Interviewer: The target is a peptidase S24/S26A/S26B/S26C domain-containing protein.

Target sequence: MGWATGYITKLRAGQVVSFRPRGNSMSPRIESGQLCTVEPVDPRDIRPGDIVLCKVRGTEYLHFVKSVQDGRFQIGNNRGHINGWVGQNAIFGRLVRVEA

Starting nanobody, numbered sequentially along the chain: QVQLVESGGGSAQPGGSLRLSCAVSGSLPRIYSVGWFRQAPGKQRELVARIWARYGSTNYADSVKGRFTISRDNGWNTVYLQSNSLKPEDSAVYYCNVLQRGNTSGSFSPYWGQGTQVTVSS

Backbone model:
């Protein structure tokens, strides 16, 4: 279905996942093709500046948390674009490592 | 080692209630989350409800929100799922899950029970 559907299923089950996303929207924080490792995360541990695997209006992103307010999370890329606000159920994991 | 044993499953009429329990035996340090998953025939296992250990935050599948409540005792020895306003679509094998954080970043160990059947008549 979406590019991250399989990873989301694994994260919900408590598995750590690794994958190589493509694109420039998170450059230079994440360059296209770098190996990203994402782990399950308690939503209350999420802070602005974290990068999360999430879903915003049906589209899957590995993007910044820009703001946290009243248990909701503003999602955006590294180019100033805001994807929107989501609740805790739309965040599936947090980026913990980026490798070549 | 750690064993998870579910109980409280069975048959219910639509609109009825069941209370599922999961007994956690053994010593289990670094619990990160506890939760309930379910799997109906021909479908993938899905998250139903989860409690995160550090702050007690809960997550619910949209399909059960407002009808199901996850809880646990103070010692994390028992995890419960109060399942109200049951629908035929809730029929599934329900599995208890415990997620243990490992000693290194990115290391987690999931533990699963054997499951308990919930059947809601149509």
């Amino acid at each position: 279905m979406g590019w991250a559907t399989g990873y989301i299923t694994k994260l919900r089950a408590g598995q750590v996942v690794s994958f190589r996303p493509r694109g420039n929207s998170m450059s230079p924080r994440i360059e296209s093709g770098q190996l990203c490792t994402v782990e399950p995360v308690d939503p209350r541990d999420i802070r602005p500046g974290d990068i999360v695997l999430c879903k915003v209006r049906g589209t899957e992103y590995l993007h910044f948390v820009k703001s946290v307010q009243d248990g909701r999370f503003q999602i955006g890329n590294n180019r100033g674009h805001i994807n929107g606000w989501v609740g805790q159920n739309a965040i599936f994991g947090r980026l913990v490592r980026v490798e070549a | 080692q750690v064993q998870l044993v579910e109980s409280g499953g069975g048959s219910a009429q639509p609109g009825g209630s069941l209370r599922l329990s999961c007994a956690v035996s053994g010593s289990l340090p670094r619990i990160y989350s506890v939760g309930w998953f379910r799997q109906a025939p021909g479908k993938q296992r899905e998250l139903v409800a989860r409690i995160w250990a550090r702050y007690g935050s809960t997550n619910y599948a949209d399909s059960v929100k407002g009808r199901f409540t996850i809880s646990r005792d103070n010692g994390w020895n028992t995890v419960y799922l109060q399942s109200n306003s049951l629908k035929p679509e809730d029929s599934a094998v329900y599995y208890c899950n415990v997620l243990q954080r490992g000693n290194t970043s990115g290391s987690f160990s999931p533990y699963w029970g054997q499951g308990t059947q919930v059947t809601v008549s149509s």

Designer: Every structure and binding effect we discuss is inferred by computation, and none is measured.

Interviewer: The first swap is Y55F, in the binder's CDR2. Is this mutant a stronger binder?

Designer: No, it's predicted to be weaker. The binder's Y55 rests against the target's R44 and hydrogen-bonds to its D45. Phenylalanine keeps the ring against R44 but has no hydroxyl to offer D45, so the missing polar contact is the likely cost.

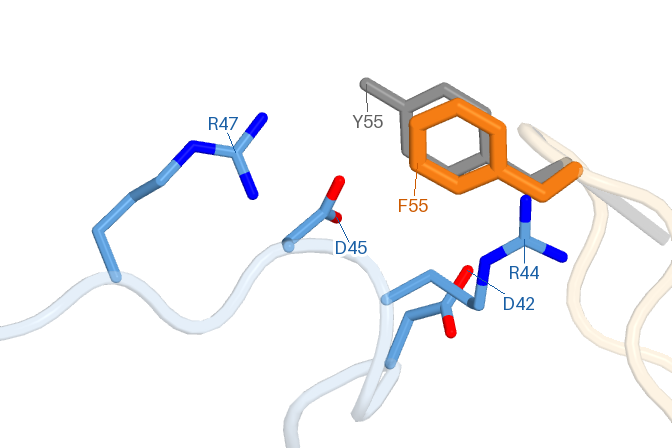
Y55F near the target's D42, R44, D45 and R47, with the old side chain in gray, the new one in orange and target residues in blue. In every panel, a dashed line is a polar contact in that particular model; some don't hold up in repeat predictions, and the text doesn't count them.

Interviewer: True or false: with N97D in CDR3, the binder no longer binds as well as the starting design.

Designer: True, its predicted binding is far worse. The binder's N97 only grazes the target's A13, yet with aspartate there is no reliable bound arrangement. A charge may be hard to accommodate here, but that faint contact doesn't explain so large a loss.

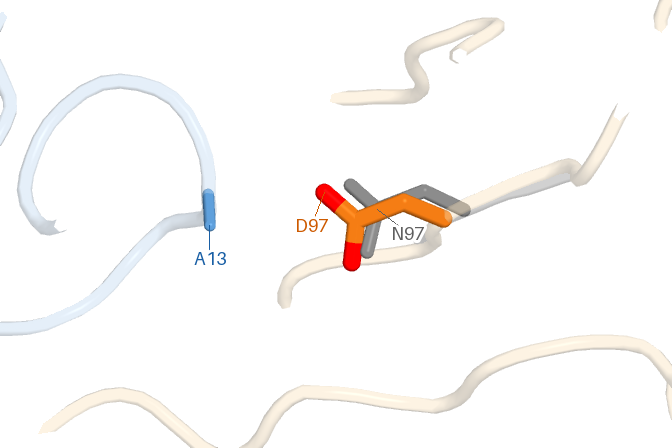
N97D laid onto the earlier design's pose, beside the target's A13.

Interviewer: Does S57T, in CDR2, damage binding?

Designer: It doesn't; modelled binding improves, and this mutant becomes the current lead. Serine hydrogen-bonds to the target's R44, whereas threonine bonds to its D42. Threonine keeps the hydroxyl and adds a methyl group, which may help settle the side chain against this stretch of the target.

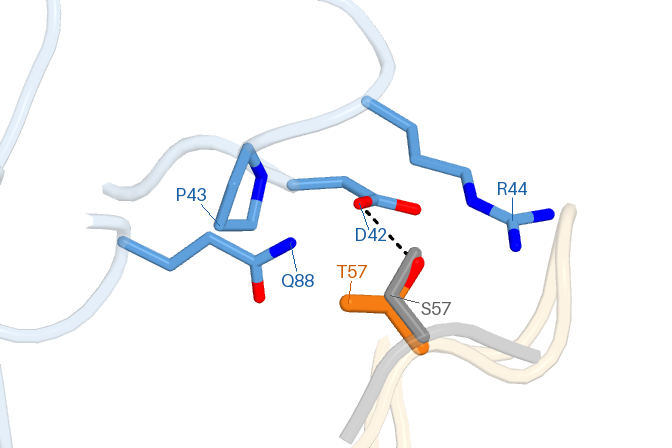
S57T with the target's D42, P43, R44 and Q88.

Interviewer: Relative to the current lead, would Y32F in CDR1 be expected to raise or lower binding?

Designer: Neither; it would likely leave binding about the same, so the lead keeps Y32. Tyrosine lies against the target's V41 and hydrogen-bonds to the backbone of its D42. Phenylalanine gives up that bond but touches both P40 and V41, while the binder's Y55 gains contact with D42. The extra packing may offset the lost bond.

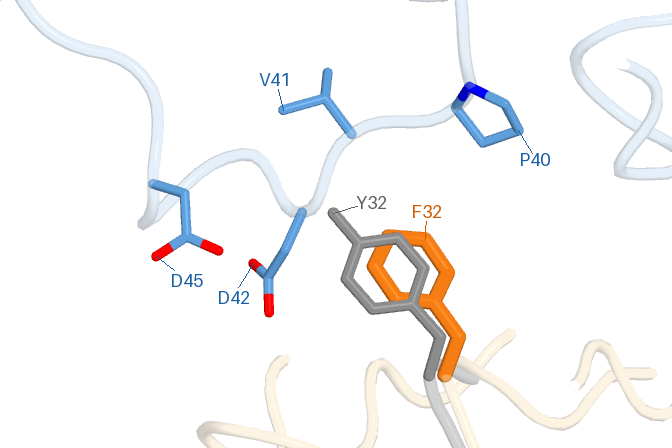
Y32F with the target's P40, V41, D42 and D45.

Interviewer: True or false: Y55R would favor binding relative to the current lead.

Designer: False; it's predicted to disfavor binding. Arginine forms a salt bridge with the target's D45, stays against its R44 and adds a backbone hydrogen bond there. However, it also brings positive charge close to the target's R44 and R47, and that repulsion may outweigh the gains. Elsewhere, the binder's Y32 moves its hydrogen bond from the target's backbone at D42 to P40.

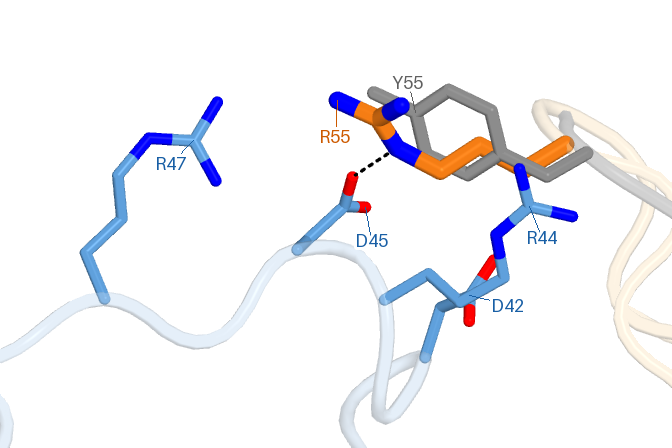
Y55R among the target's D42, R44, D45 and R47.

Interviewer: Is the R50M mutant, changed in CDR2, a stronger binder?

Designer: No, it's computed to be far weaker. The binder's R50 hydrogen-bonds to the backbone of the target's R12. Methionine is also long and flexible, but it cannot donate that bond, and the mutant finds no convincing placement on the target. That suggests the arginine helps anchor the binder.

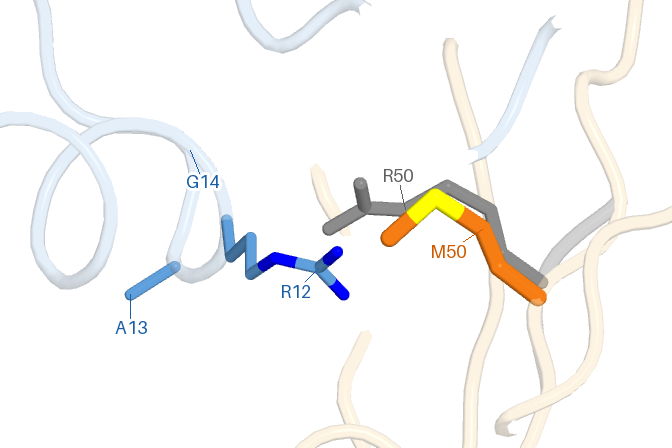
R50M beside the target's R12, A13 and G14.

Interviewer: True or false: with R50W, the binder falls short of the current lead.

Designer: True, it's expected to bind much less well, and how it would sit on the target is uncertain. Tryptophan has a hydrogen-bond donor, but on a bulky, rigid ring that probably cannot reach the backbone of the target's R12 as arginine does.

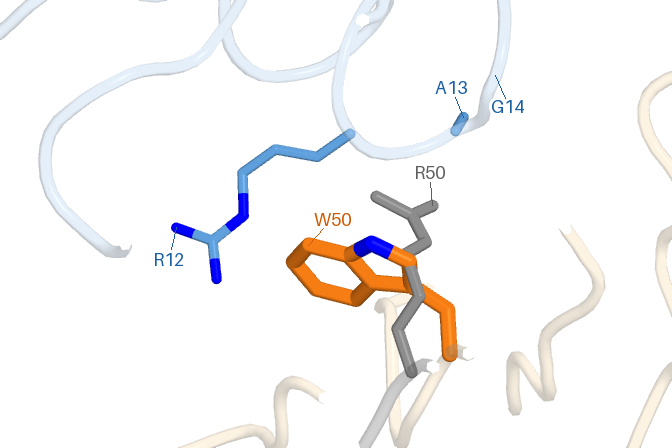
R50W beside the target's R12, A13 and G14.

Interviewer: Assess whether L99V, in CDR3, damages binding.

Designer: It doesn't; predicted binding improves, so the current lead now carries S57T and L99V. Leucine touches the target's G14 and P40, while the shorter valine touches only G14. The binder's Y32 gains a hydrogen bond to the backbone of P40, and its Y55 settles against the target's D45. A smaller side chain here may let the other loops seat better.

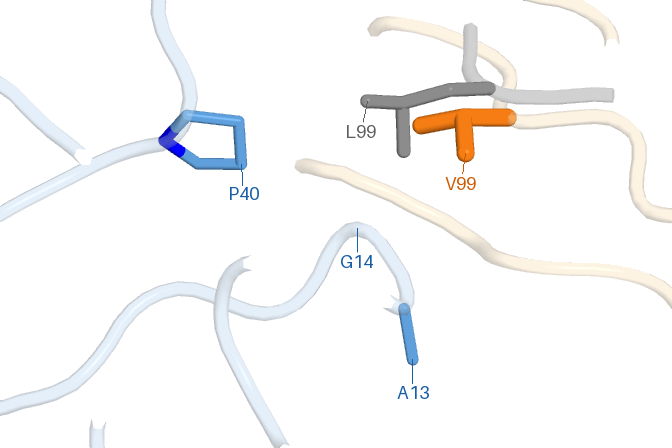
L99V with the target's A13, G14 and P40.

Interviewer: Would you expect W52F, in CDR2, to raise or lower binding?

Designer: Lower it, most likely. Both rings lie against the target's V41, D42 and P43. The mutant even gains contacts, from the binder's F37, T57 and G106 to the target's A13, P43 and E39 respectively. The contacts therefore don't explain the drop, though the larger tryptophan ring may cover the same patch more fully.

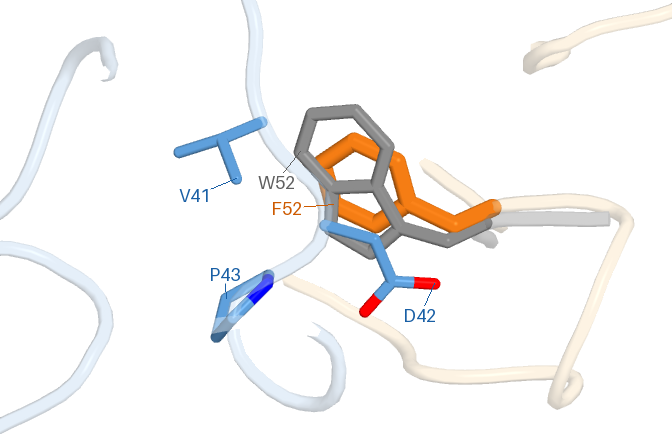
W52F against the target's V41, D42 and P43.

Interviewer: True or false: R54N, also in CDR2, would favor binding.

Designer: False; the prediction is weaker binding. The binder's R54 makes a salt bridge with the target's D45, whereas the shorter, neutral asparagine hardly reaches D42 or D45. The binder's Y55 also stops packing against D45. This acidic spot seems to suit a long, positively charged partner.

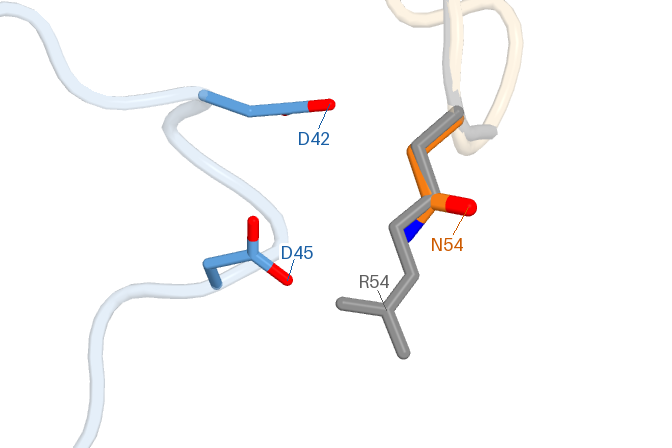
R54N near the target's D42 and D45.

Interviewer: Does T58N, in the same loop, make a stronger binder?

Designer: No, a weaker one as modelled. Either residue hydrogen-bonds through its backbone to the target's Q88, but in the mutant the binder's neighboring T57 loses its bond to the target's D42. The effect may be indirect, with the branched threonine helping to hold the local shape.

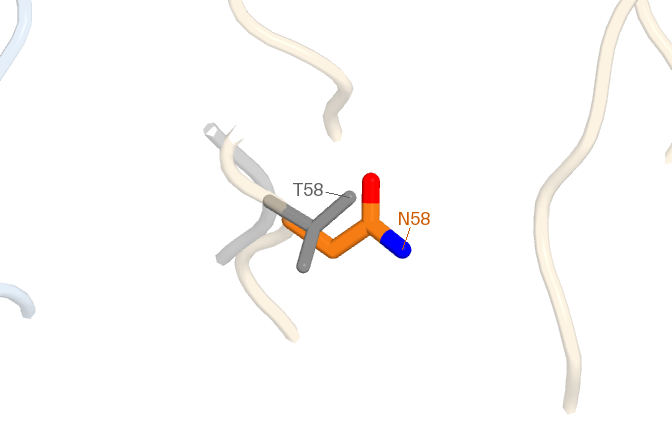
T58N, with no target residue close enough to be drawn.

Interviewer: True or false: with W52D, the binder no longer matches the current lead.

Designer: True, predicted binding falls sharply, and no dependable pose emerges. Aspartate removes the broad ring that covers the target's V41, D42 and P43. It would also put a negative charge near D42, which plausibly compounds the lost packing.

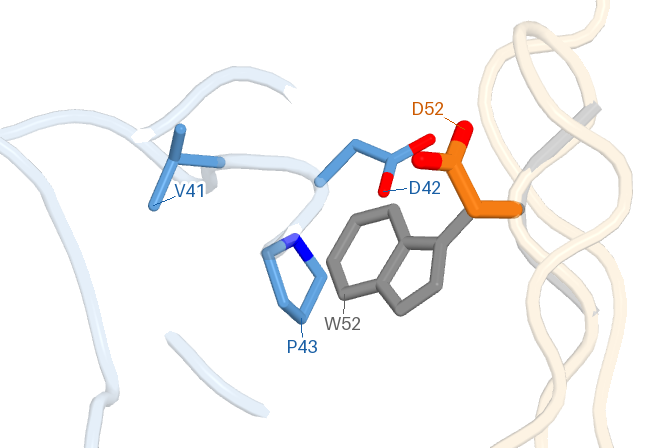
W52D laid onto the earlier design's pose, with the target's V41, D42 and P43.

Interviewer: Does G106W, in CDR3, harm binding?

Designer: It does; computed binding suffers. Glycine just brushes the target's V16 and E39, while tryptophan reaches its V96 and R97. That added contact doesn't account for a loss. Perhaps the loop relies on glycine's small size or backbone freedom.

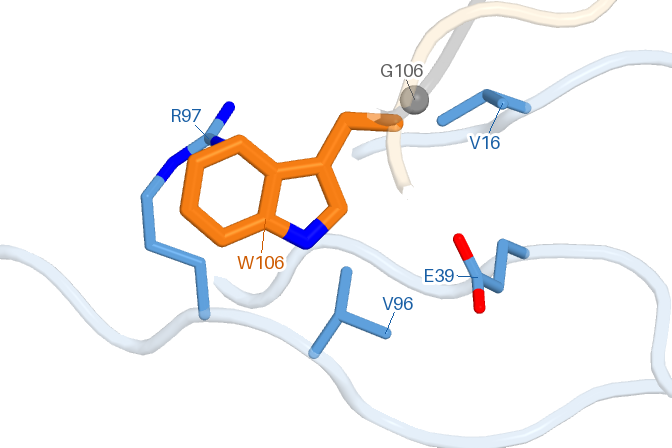
G106W with the target's V16, E39, V96 and R97.

Interviewer: Would Y55K be expected to raise or lower binding against the current lead?

Designer: Neither; binding is expected to hold about level, and Y55 stays. Lysine replaces tyrosine's packing and hydrogen bond at the target's D45 with a salt bridge. It still lies along the target's R44 and adds backbone-mediated hydrogen bonds there. It doesn't show the close approach of like charges seen with arginine, which may be why this trade comes out even.

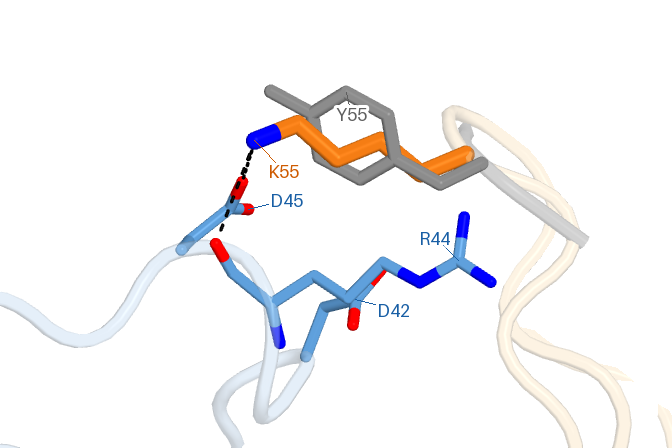
Y55K with the target's D42, R44 and D45.

Interviewer: True or false: W52I would favor binding.

Designer: False; it's predicted to disfavor binding heavily. Isoleucine keeps contact with the target's D42 but loses V41 and P43. The binder's T58 and Y60 also lose their backbone hydrogen bonds to the target's Q88 and N89. Its Y32 switches backbone partners, and its F37 and G106 gain contacts, apparently without compensating. Being hydrophobic seems insufficient here without a broad, flat ring.

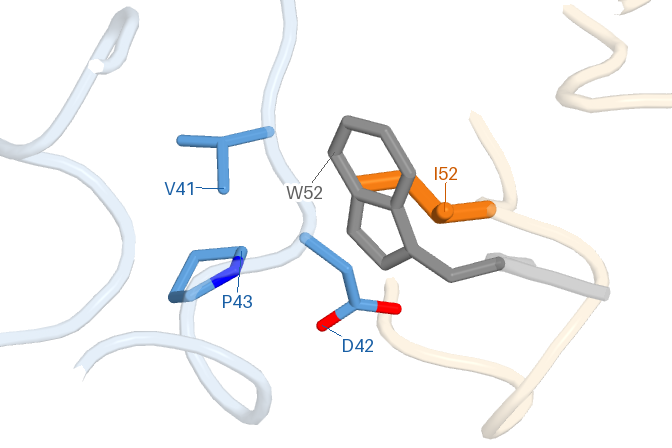
W52I against the target's V41, D42 and P43.

Interviewer: Is R50W a stronger binder when made on the lead that includes L99V?

Designer: No, it's again predicted to be far weaker. The arginine that bonds to the backbone of the target's R12 is gone, and no trustworthy arrangement takes shape. The change in CDR3 doesn't appear to make that arginine dispensable.

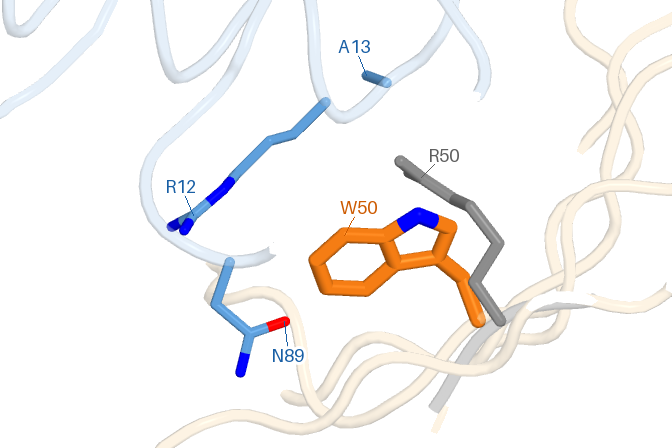
R50W with the target's R12, A13 and N89.

Interviewer: True or false: with R50D, the binder binds less well than the current lead.

Designer: True, far less well in the prediction. Aspartate forms a salt bridge with the target's R12 in place of the bond to its backbone, but the binder shifts position. The binder's Y55 loses its packing on the target's D45, and its T57 loses the bond to D42. Its Y32 moves from the backbone of the target's P40 to V41, and its F37 picks up the target's A13. An attractive charge pair seems unable to pay for that rearrangement.

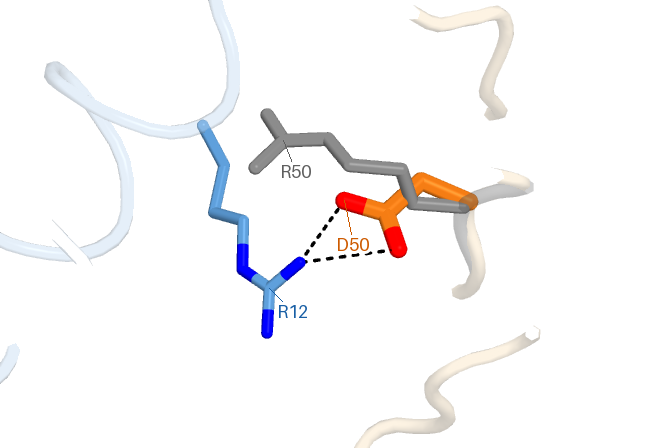
R50D beside the target's R12, with the old binder laid onto the new pose.

Interviewer: Assess whether Y32F damages binding in the lead carrying S57T and L99V.

Designer: It doesn't; modelled binding improves, and the swap joins the current lead. Here tyrosine touches the target's P40 and hydrogen-bonds to its backbone at P40 and D42. Phenylalanine drops those bonds and lies against both P40 and V41, while the binder's T57 loses its bond to D42.

Nonpolar contact may be worth more here than a hydroxyl that must shed water to bind. The same swap is neutral without L99V, so its benefit seems to depend on the binder's V99, perhaps because valine leaves more room around the target's P40.

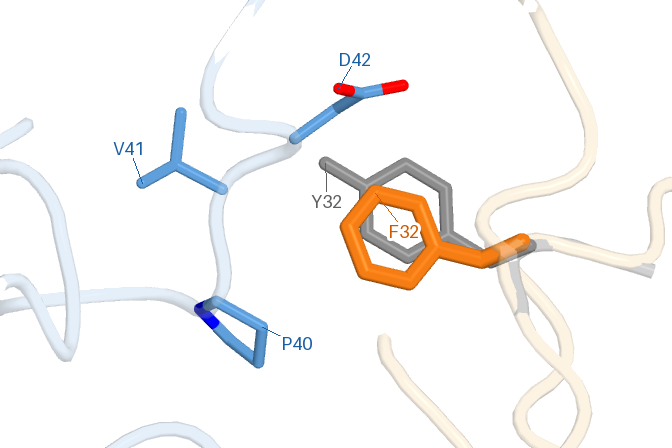
Y32F with the target's P40, V41 and D42.

Interviewer: Would F108M, in CDR3, be expected to raise or lower binding?

Designer: Neither; predicted binding is about unchanged, so F108 stays. Methionine keeps phenylalanine's contacts with the target's V16 and P40 but not with E39. The binder's S105 gains contact with the target's V96, while its T58 loses the backbone bond to Q88. A flexible nonpolar side chain appears to serve about as well as the ring.

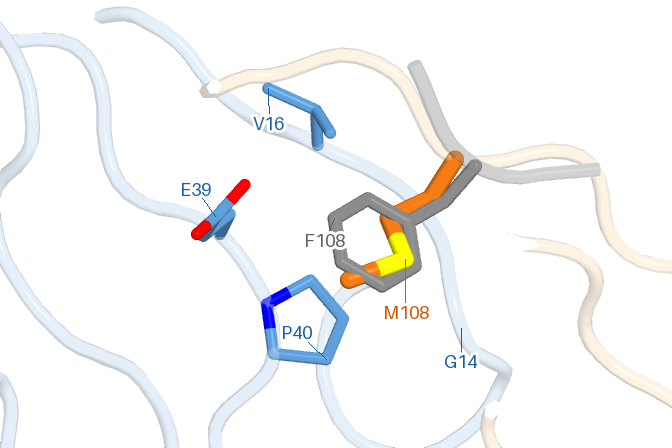
F108M with the target's G14, V16, E39 and P40.

Interviewer: Which design comes out best overall?

Designer: The one carrying Y32F, S57T and L99V. It's predicted to bind far better than the starting nanobody, and its interface is modelled with confidence.

Final sequence: QVQLVESGGGSAQPGGSLRLSCAVSGSLPRIFSVGWFRQAPGKQRELVARIWARYGTTNYADSVKGRFTISRDNGWNTVYLQSNSLKPEDSAVYYCNVVQRGNTSGSFSPYWGQGTQVTVSS

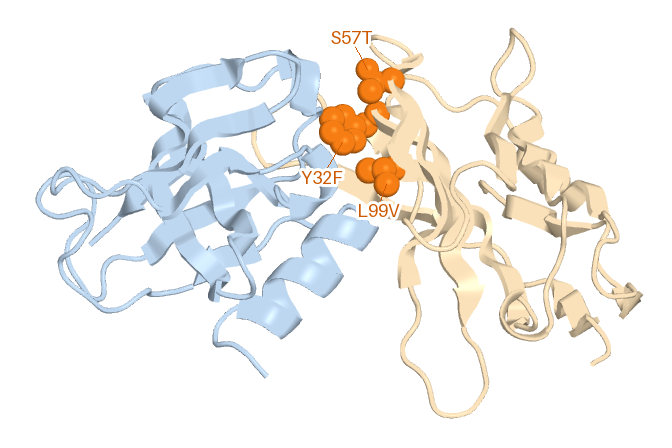
The whole final complex, with the target in pale blue, the binder in pale orange and the side chains that differ from the start as orange spheres.

Interviewer: What does this target want from a binder?

Designer: The predictions most strongly favor keeping the binder's R50, which bonds to the backbone of the target's R12, and its W52, which covers the target's D42 and P43. Methionine, tryptophan and aspartate all fare far worse at position 50. At 52, a smaller ring is worse, and the nonaromatic replacements are much worse.

Around the target's D45, they favor the binder's R54 for its salt bridge, along with a polar partner at 55. Tyrosine or lysine serves there, while phenylalanine lacks the bond and arginine comes close to the target's own positive charges. Threonine is preferred at the binder's 57 and 58.

Against the target's G14, V16, P40 and V41, they favor well-fitted nonpolar side chains: the binder's compact V99 together with F32, and phenylalanine or methionine at 108. They argue against aspartate at the binder's 97 and tryptophan at 106, even though the original side chains there contribute little direct contact.